# Side-chain replacements in a minibinder against 4-amino-4-deoxychorismate lyase

The target was 4-amino-4-deoxychorismate lyase from Ignatzschineria.

Target sequence: MSLSKKSTSPFLETIKLEDGYFFALSYHQKRMDRTREHFYPDAPPLSLPQALMQLDNIPKKGLYRVRVIYEEEISTIEFLPYEMRPVNSLKLIETALDYRYKYEKRPVINTLFQQKKRCDDILMTRDGFLTDTSIANIALLEGEHWYTPASPLLEGTKRAALLHHGILIPRQIHREELKQFSKIRLFNAMIDFGEIEFSTKNIVE

Starting binder sequence: MKPSRRVKRVLRRLFRRFRREPDSDIRYRKLTLLASVFHQFESYIAAGGGNLTPEEQEALFKEQVREAFRRKGLKVRL

This is the structural model for those sequences.
């Protein structure tokens, strides 16, 4: 008798490709490994760098988001030209959402996003504690230090890298504490730390 | 598969130096840019950016840091 934790929905890694160079493959590999170990524990190892190295159509100029869609195996690799969408305001939205794995399709997050009203994105809270926007992890500035929610909805690869290098400090941050912080930054695999920054006054309750 | 010890030594030296940068905004800009350059280099090596000696890896990484910092208007001594 065999028990399986198989997923019925594909997972996604979104990788930055800039002028022919892939970014942070080791962090994407680690997240893919964690996901596959949980859902497909008997699957043989899968090397993301080897899968990418075999492609003969890698764009050599410009900025792309590379979508690696996988379940037990990689099913699709797409190169999509990337242009950053501006974000200057956030609507606070409380949710009980548990989103520990990066699924390709995100119907619950998409539904929550529609509640942004006049803001550019949402900032989700769980039990009053800050987590993520619909597209990004966050960090908040107090004094001379950037703090990132210690329990994000999704452990982003950029977040993991910045924590590893001691650039961010993890902290449980309650929505009532927002006035202690002057600035917020949004970041993900495609959005570098500092590219999206605005006043915490633009976070609307 | 992984960057050489020479590259990691350069990385550690630069991180230590930048952490002492007195201007907080400049400090974080340098730290995050350095991390980004390193992860691009790491991915290049992992994806089969092939047959470089440790000395050649060090030289390439330093050049990538120099160019990235130049493009952002940030000073770096290598």
């Amino acid at each position: 008798m065999s028990l399986s934790k198989k997923s019925t929905s594909p997972f996604l890694e979104t990788i930055k490709l800039e002028d022919g160079y892939f970014f942070a493959l080791s962090y994407h590999q680690k997240r893919m490994d964690r996901t596959r170990e949980h859902f497909y524990p008997d699957a043989p190892p899968l090397s993301l760098p080897q899968a990418l190295m075999q492609l003969d159509n890698i764009p050599k100029k410009g900025l792309y988001r590379v979508r690696v869609i996988y379940e037990e195996e990689i099913s699709t690799i797409e190169f999509l030209p990337y242009e950053m969408r501006p974000v200057n305001s956030l609507k606070l939205i409380e949710t009980a959402l548990d989103y520990r794995y990066k699924y390709e399709k995100r119907p619950v997050i998409n539904t929550l996003f529609q509640q942004k009203k006049r803001c550019d994105d949402i900032l989700m809270t769980r039990d009053g504690f800050l987590t993520d926007t619909s597209i990004a992890n966050i960090a908040l500035l107090e004094g001379e230090h950037w703090y990132t929610p210690a329990s994000p909805l999704l452990e982003g690869t950029k977040r993991a890298a910045l924590l590893h290098h001691g650039i961010l400090i993890p902290r449980q941050i309650h929505r009532e504490e927002l006035k202690q912080f002057s600035k917020i930054r949004l970041f993900n695999a495609m959005i570098d730390f500092g590219e999206i920054e605005f006043s915490t006054k633009n976070i609307v309750e | 598969m992984k960057p050489s010890r020479r590259v990691k030594r350069v990385l550690r030296r630069l991180f230590r130096r930048f952490r002492r940068e007195p201007d907080s905004d400049i400090r974080y800009r340098k730290l995050t840019l350095l991390a980004s350059v390193f992860h691009q280099f790491e991915s290049y090596i992992a994806a089969g950016g092939g047959n470089l000696t440790p000395e050649e890896q060090e030289a390439l990484f330093k050049e990538q840091v120099r160019e990235a910092f130049r493009r952002k208007g940030l000073k770096v001594r290598l």

All structures and outcomes described here were predicted, not measured, and real binding may differ.

## Step 1: S24A/S36R

Ser24 and Ser36, in the binder's second helix, only grazed the target's Glu144 and Phe23, respectively. With S24A/S36R, predicted binding went down relative to the starting sequence, which remained the working design. The variant had no reliable placement on the target, and such light original contacts did not explain the loss.

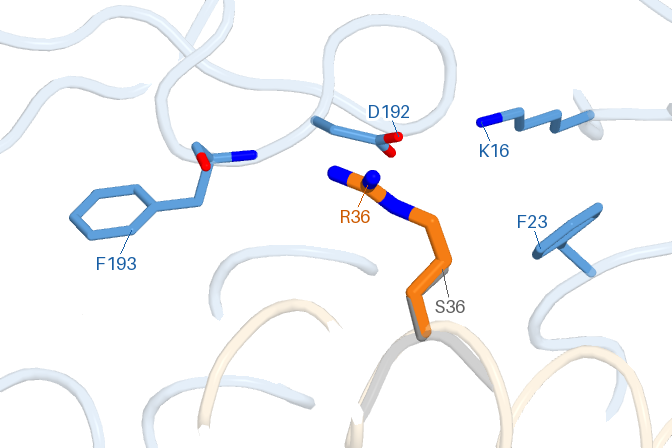
S36R overlaid on the earlier pose near target Lys16, Phe23 and Asp192, with the old side chain gray, the new one orange and target residues blue. Throughout, dashed lines are the polar contacts of just the one model drawn; the discussion ignores those that don't recur across predictions.

## Step 2: F15L/H39R

Phe15, in the binder's first helix, rested against target His165. His39, in the second, packed against target Ala24, Tyr27, Ala161 and His165, and hydrogen-bonded to His165 and, backbone to backbone, to Ala24. The prediction for F15L/H39R was detrimental. Its pose was uncertain. Both replacements removed a ring beside His165, which may have loosened that patch.

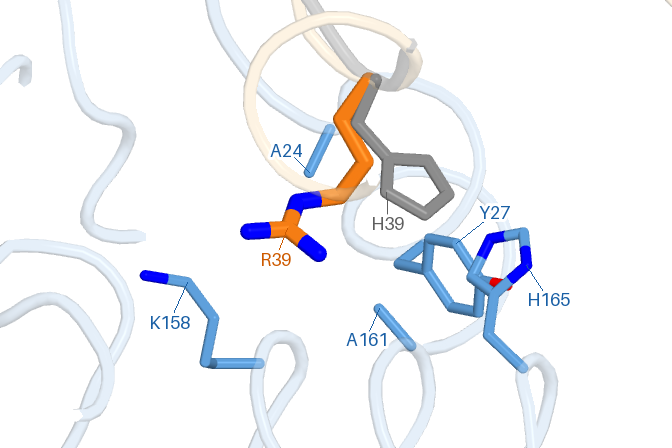
H39R overlaid on the earlier pose, with target Ala24, Tyr27, Ala161 and His165.

## Step 3: S36W/Y44A

Binder Ser36 made only glancing contact with target Phe23, while Tyr44, two turns along the helix, lay against target Tyr21. The sequence containing S36W/Y44A was predicted to bind more loosely than the working design. No dependable pose emerged. Alanine could have forfeited the aromatic packing, or tryptophan could have been too bulky.

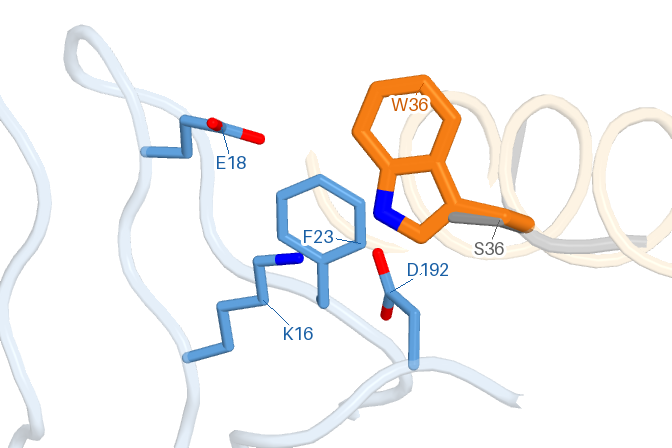
S36W overlaid on the earlier pose, with target Lys16, Glu18, Phe23 and Asp192.

## Step 4: R27E/Y44F

The binder's Arg27 formed a salt bridge with target Glu144, and its Tyr44 packed against target Tyr21. Following R27E/Y44F, the target was expected to be bound less well than by the working design. The variant could not be placed with confidence. Phenylalanine kept the ring, so the likelier culprit was the charge reversal, which would set one carboxylate against another.

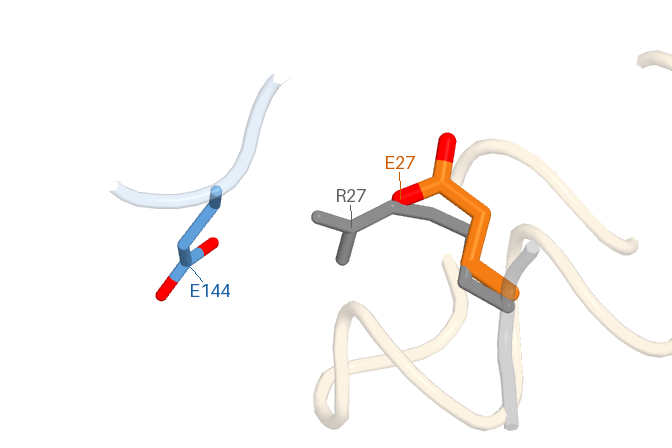
R27E overlaid on the earlier pose beside target Glu144.

## Step 5: D25A/Y28R

Binder Asp25 had no persistent contact with the target. Tyr28, a turn away, packed against target Trp146 and Ile167 and hydrogen-bonded to the backbone of Glu144. There was reason to expect weaker binding from D25A/Y28R. The modelled arrangement was unreliable. A flexible, charged arginine probably substituted poorly for a flat ring against these nonpolar side chains.

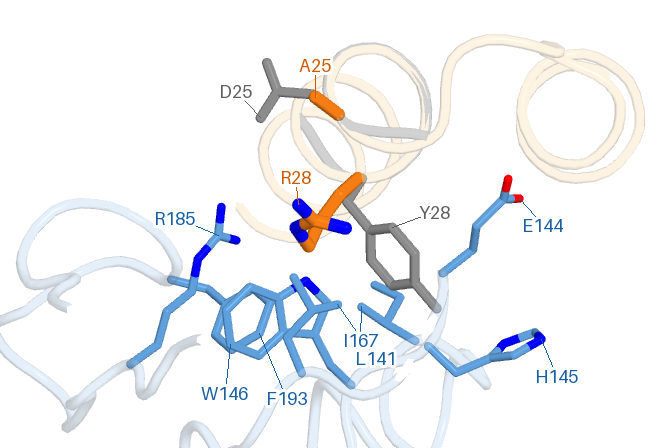
Y28R and D25A overlaid on the earlier pose, with target Glu144, Trp146 and Ile167.

## Step 6: L31I/A46G

Near opposite ends of the binder's contact surface, Leu31 touched target Ile167 and Ala46 touched target Pro49. With L31I/A46G, predicted binding deteriorated relative to the working design. No clear pose was found. Glycine removes a methyl group, and both new residues favor helices less than those they replaced, so the second helix may have been less stable.

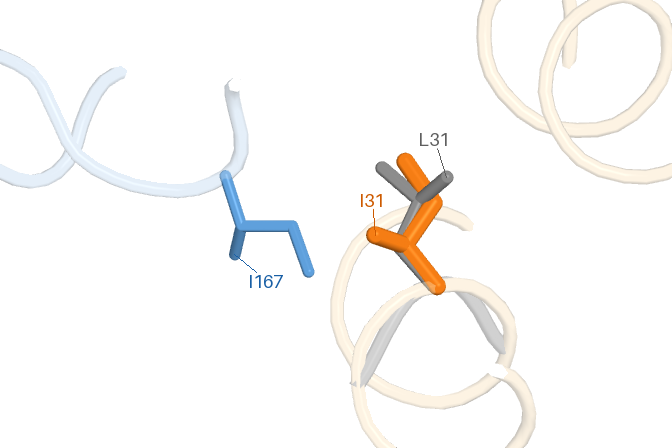
L31I overlaid on the earlier pose beside target Ile167.

## Step 7: L11I/Y28R

Leu11, in the binder's first helix, just brushed target His165, while Tyr28 sat against target Trp146 and Ile167 and bonded to the Glu144 backbone. L11I/Y28R brought computed binding down from that of the working design. Again the placement was uncertain. Y28R had now lost with two different partners, which cast suspicion on it without isolating it.

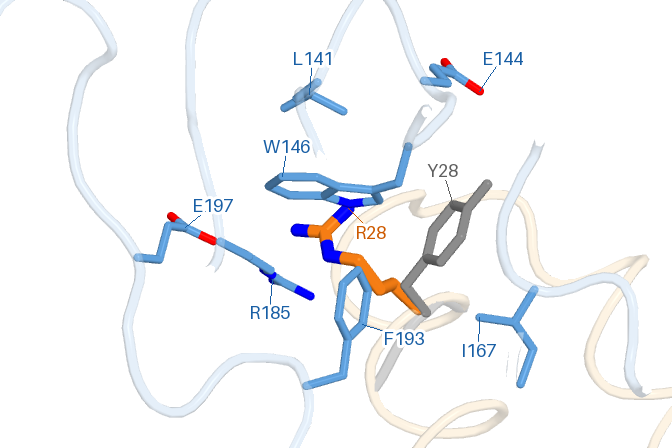
Y28R overlaid on the earlier pose, with target Glu144, Trp146, Ile167 and Phe193.

## Step 8: A35L/S36R

Midway along the binder's second helix, Ala35 packed against target His165 and Ser36 skimmed target Phe23. The A35L/S36R variant was predicted to be strongly beneficial and became the working design.

Leu35 reached target Ala161 as well as His165. Arg36 packed against Phe23 and formed salt bridges with Glu18 and Asp192, despite the like charge of nearby Lys16. Elsewhere, binder Phe15 gained contact with Ile167, and Tyr28 bonded to the Trp146 backbone. Binder His39 lost its Ala161 packing and its hydrogen bond to His165, and Ser43 lost a bond to the Phe22 backbone.

The longer side chains probably filled space and paired charges that the short ones could not reach. Since S36R had lost alongside S24A, its value apparently depended on the accompanying replacement, and neither change here could take sole credit.

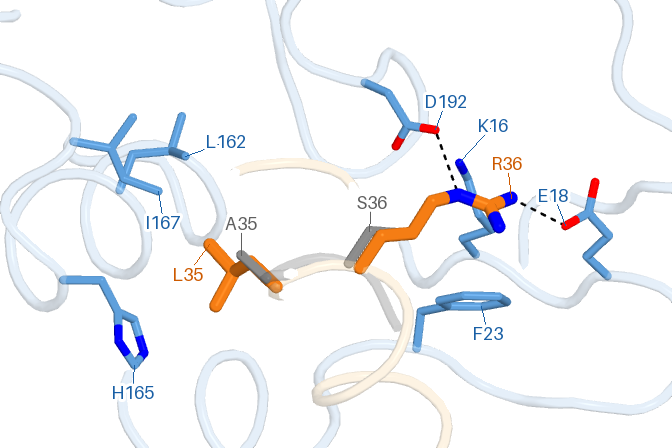
A35L and S36R, with target Lys16, Glu18, Phe23, His165 and Asp192.

## Step 9: R27E/L35D

Binder Arg27 was paired with target Glu144, and Leu35 nestled against target Ala161 and His165. The sequence containing R27E/L35D was predicted to bind far more loosely than the working design. It had no trustworthy pose. Either acid could have been responsible: Glu27 would face a like charge, and Asp35 would have to shed water to occupy a site that had suited leucine.

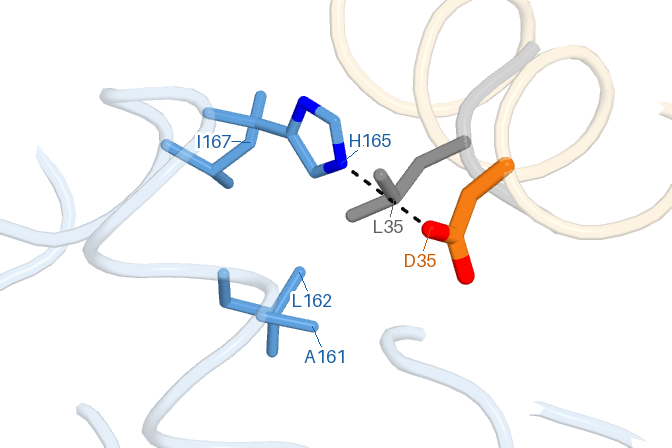
L35D, with target Ala161, Leu162, His165 and Ile167.

## Step 10: T32N/A47R

The binder's Thr32 packed against target Ile167 and Phe193, while Ala47 lightly touched target Pro49 and Met53. Following T32N/A47R, the target was expected to be bound much less well than by the working design.

Asn32 only grazed Asp192 and Phe193, whereas Arg47 packed against Met53 and hydrogen-bonded to the Gly20 backbone. Binder Arg19 gained contact with target Gly166, and Ser24 and Arg27 made hydrogen bonds to Glu144. However, the Arg27 salt bridge disappeared, along with Leu35's packing against His165 and His39's backbone bond to Ala24. The new contacts apparently failed to offset these losses, which may have begun when a polar amide replaced threonine against a hydrophobic patch.

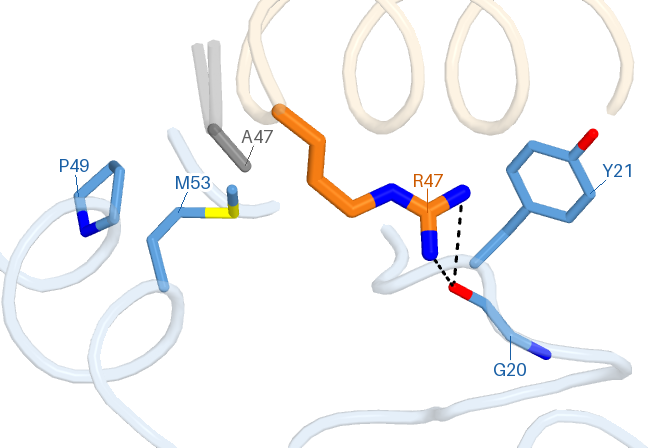
A47R, with target Gly20, Tyr21, Pro49 and Met53.

## Step 11: S43F/A46W

Binder Ser43 lay against target Phe22, Phe23 and Leu25 and hydrogen-bonded to the backbone of Ala24 and Leu25. Ala46 touched target Pro49. There was reason to expect much weaker binding from S43F/A46W. The prediction settled on no reliable pose. Two large rings probably crowded a closely fitting surface, and phenylalanine lacked serine's hydrogen-bonding hydroxyl.

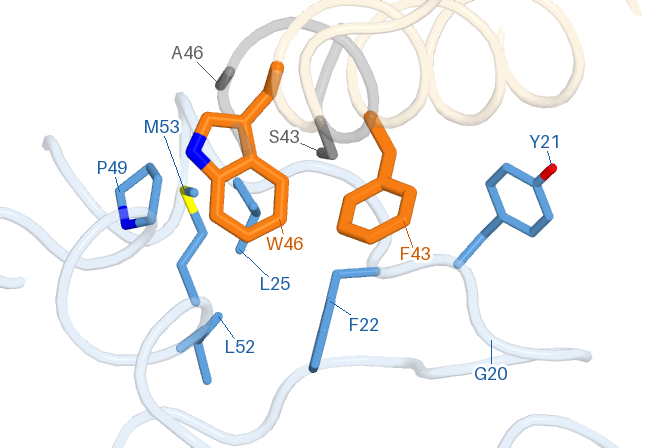
S43F and A46W, with target Phe22, Leu25, Pro49 and Met53.

## Step 12: Y28F/S43M

Both binder residues combined packing with bonds to the target backbone, Tyr28 at Trp146 and Ser43 at Ala24 and Leu25. With Y28F/S43M, predicted binding deteriorated sharply relative to the working design. The pose was doubtful. Each replacement removed a hydroxyl, suggesting that hydrophobic contact alone was insufficient at one or both sites, although methionine might also have been too long.

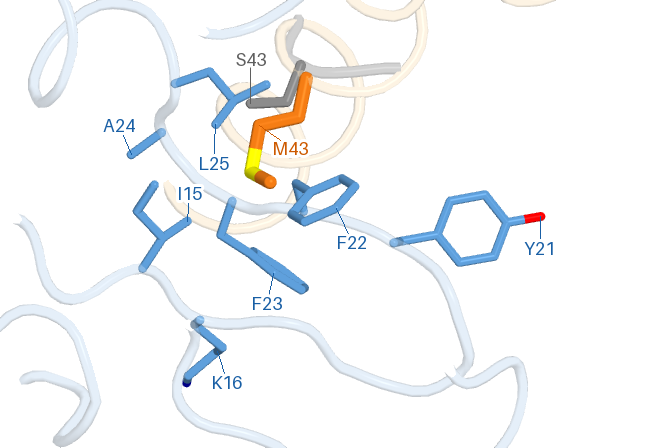
S43M overlaid on the earlier pose, with target Phe22, Phe23, Ala24 and Leu25.

## Step 13: R19N/L35F

Arg19, in the binder's first helix, hydrogen-bonded to the backbone of target His165, and Leu35 packed against His165 and Ala161. R19N/L35F sent computed binding far below that of the working design. No convincing placement resulted. Asparagine may have been too short to keep the bond, and a rigid phenyl ring may have fitted poorly where leucine had sat.

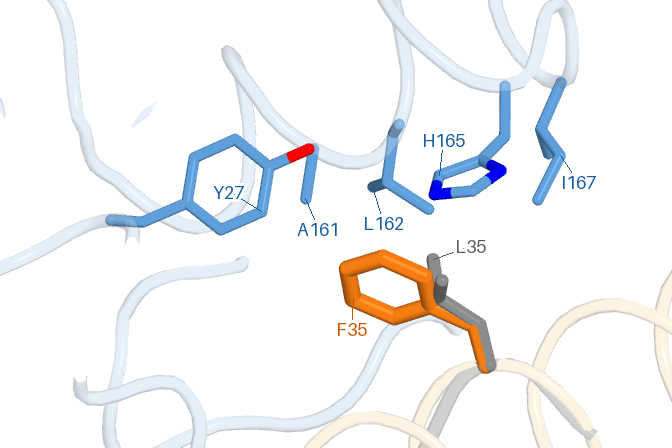
L35F overlaid on the earlier pose, with target Tyr27, Ala161, Leu162 and His165.

## Step 14: Y28K/A46R

Binder Tyr28 rested on target Trp146 and Ile167 and bonded to the Trp146 backbone, while Ala46 met target Pro49. The predicted effect of Y28K/A46R was severely detrimental. The binder's position was left uncertain. Both replacements put long, charged side chains against nonpolar partners, and lysine probably could not reproduce tyrosine's combination of ring and hydroxyl.

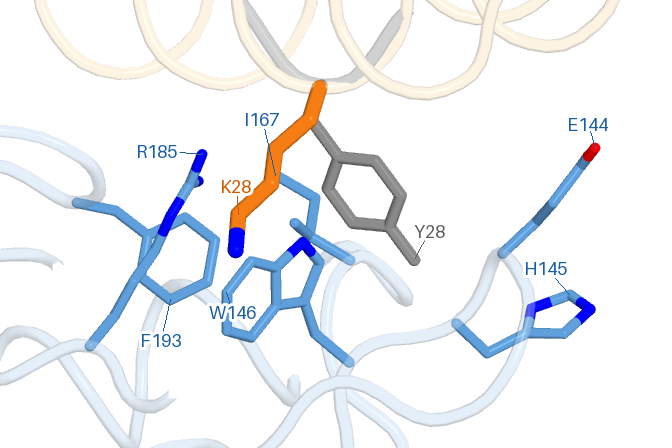
Y28K overlaid on the earlier pose, with target Glu144, Trp146, Ile167 and Phe193.

## Step 15: R36Y/E42H

The binder's Arg36 formed salt bridges with target Glu18 and Asp192 and leaned on Phe23, and its Glu42 hydrogen-bonded to target Ser26. The sequence containing R36Y/E42H was modelled as binding far more loosely than the working design. It lacked a dependable pose. Tyrosine could not supply the positive charge, a plausible cause, though histidine may also have disrupted the Ser26 bond.

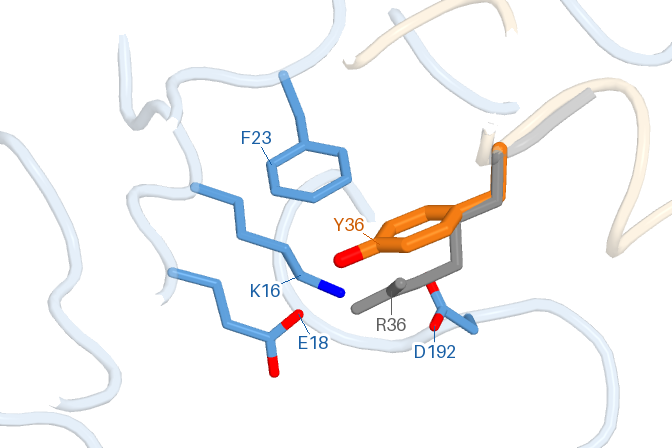
R36Y overlaid on the earlier pose, with target Lys16, Glu18, Phe23 and Asp192.

## Step 16: L35G/Y44W

Binder Leu35 packed against target Ala161 and His165, and Tyr44 against target Tyr21. Following L35G/Y44W, the target was expected to be bound far worse than by the working design. The model offered no firm placement. Glycine would probably leave a gap and loosen the middle of the helix, while the larger ring's contribution at position 44 remained unclear.

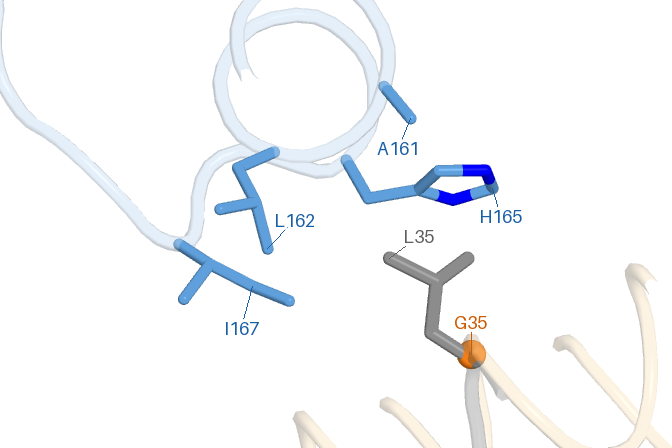
L35G overlaid on the earlier pose, with target Ala161, Leu162, His165 and Ile167.

## Step 17: L31R/A47I

Binder Leu31 lay against target Ile167, and Ala47 made only faint contact with target Pro49 and Met53. There was reason to expect stronger binding from L31R/A47I, and this variant became the working design.

Arg31 kept the Ile167 contact, presumably through the hydrocarbon part of its side chain. Ile47 packed against target Phe22 and Pro49. Binder Arg36 added packing against Asp192, while Phe15 lost its contact with Ile167. Isoleucine's better reach into a nonpolar patch offered the simplest explanation, but the two replacements were not tested separately.

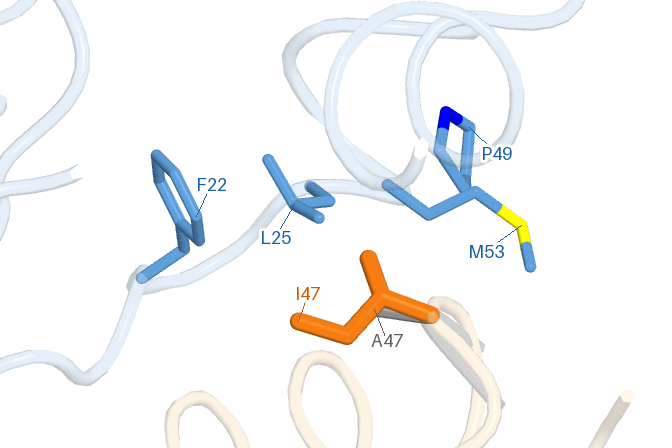
A47I, with target Phe22, Leu25, Pro49 and Met53.

## Step 18: Y28A/E42M

Binder Tyr28 now packed against both Trp146 and Ile167 of the target and hydrogen-bonded to the backbone of each. Glu42 bonded to target Ser26. With Y28A/E42M, predicted binding deteriorated steeply relative to the working design. No credible pose remained. Alanine removed both ring and hydroxyl, and methionine is a poor hydrogen-bond partner, so the variant probably gave up attachments at two separate sites.

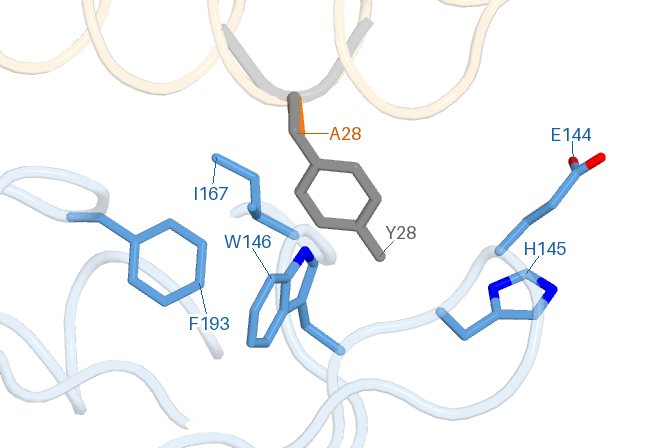
Y28A overlaid on the earlier pose, with target Glu144, Trp146, Ile167 and Phe193.

## The final design

The best design came from step 17 and carried L31R/A35L/S36R/A47I. It was predicted to bind far better than the starting sequence, and its interface was modelled with confidence.

Final binder sequence: MKPSRRVKRVLRRLFRRFRREPDSDIRYRKRTLLLRVFHQFESYIAIGGGNLTPEEQEALFKEQVREAFRRKGLKVRL

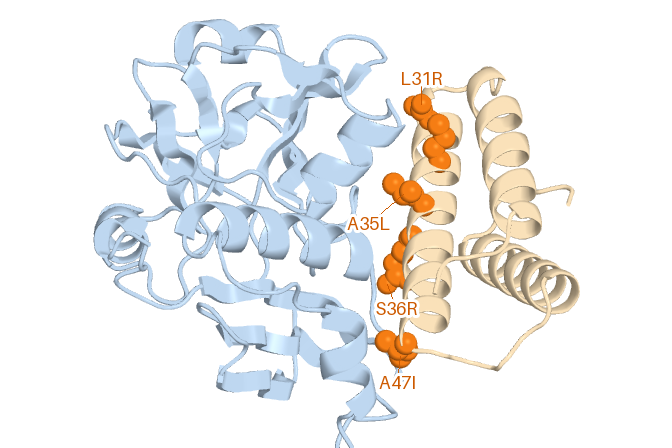
The whole final complex, with the target pale blue, the binder pale orange and the side chains that differ from the start as orange spheres.

## What this target wants from a binder

The predictions favored an interface carried mainly by the binder's second helix, with Phe15 of the first resting on target His165. Because replacements always came in pairs, preferences at individual positions remained inferences.

At one end, the favored binder residues were Arg27, opposite target Glu144, and Tyr28, which offered a ring and a hydroxyl to target Trp146 and Ile167. Every variant that altered Tyr28 fared worse. Arg31 and Thr32 also covered Ile167, with Thr32 reaching Phe193.

In the middle, the predictions favored a medium-sized aliphatic side chain, Leu35, against target Ala161 and His165, together with a long cation, Arg36, between target Glu18 and Asp192. Binder His39 and Gln40 packed along the neighboring stretch from target Tyr21 to Tyr27.

At the far end, they favored binder Glu42 as a hydrogen-bond partner for target Ser26, the small hydroxyl-bearing Ser43 against the target backbone, and Tyr44 against target Tyr21. A compact Ala46 and a hydrophobic Ile47 completed the contact around target Pro49 and Phe22.

The predictions argued against variants with an acid at binder position 27 or 35, glycine or a ring at 35, asparagine at 32, an aromatic residue at 36, or bulk at 43 and 46. Overall, they favored extending lightly engaged side chains with chemistry matched to their neighbors while preserving the hydrogen bonds at Tyr28 and Ser43.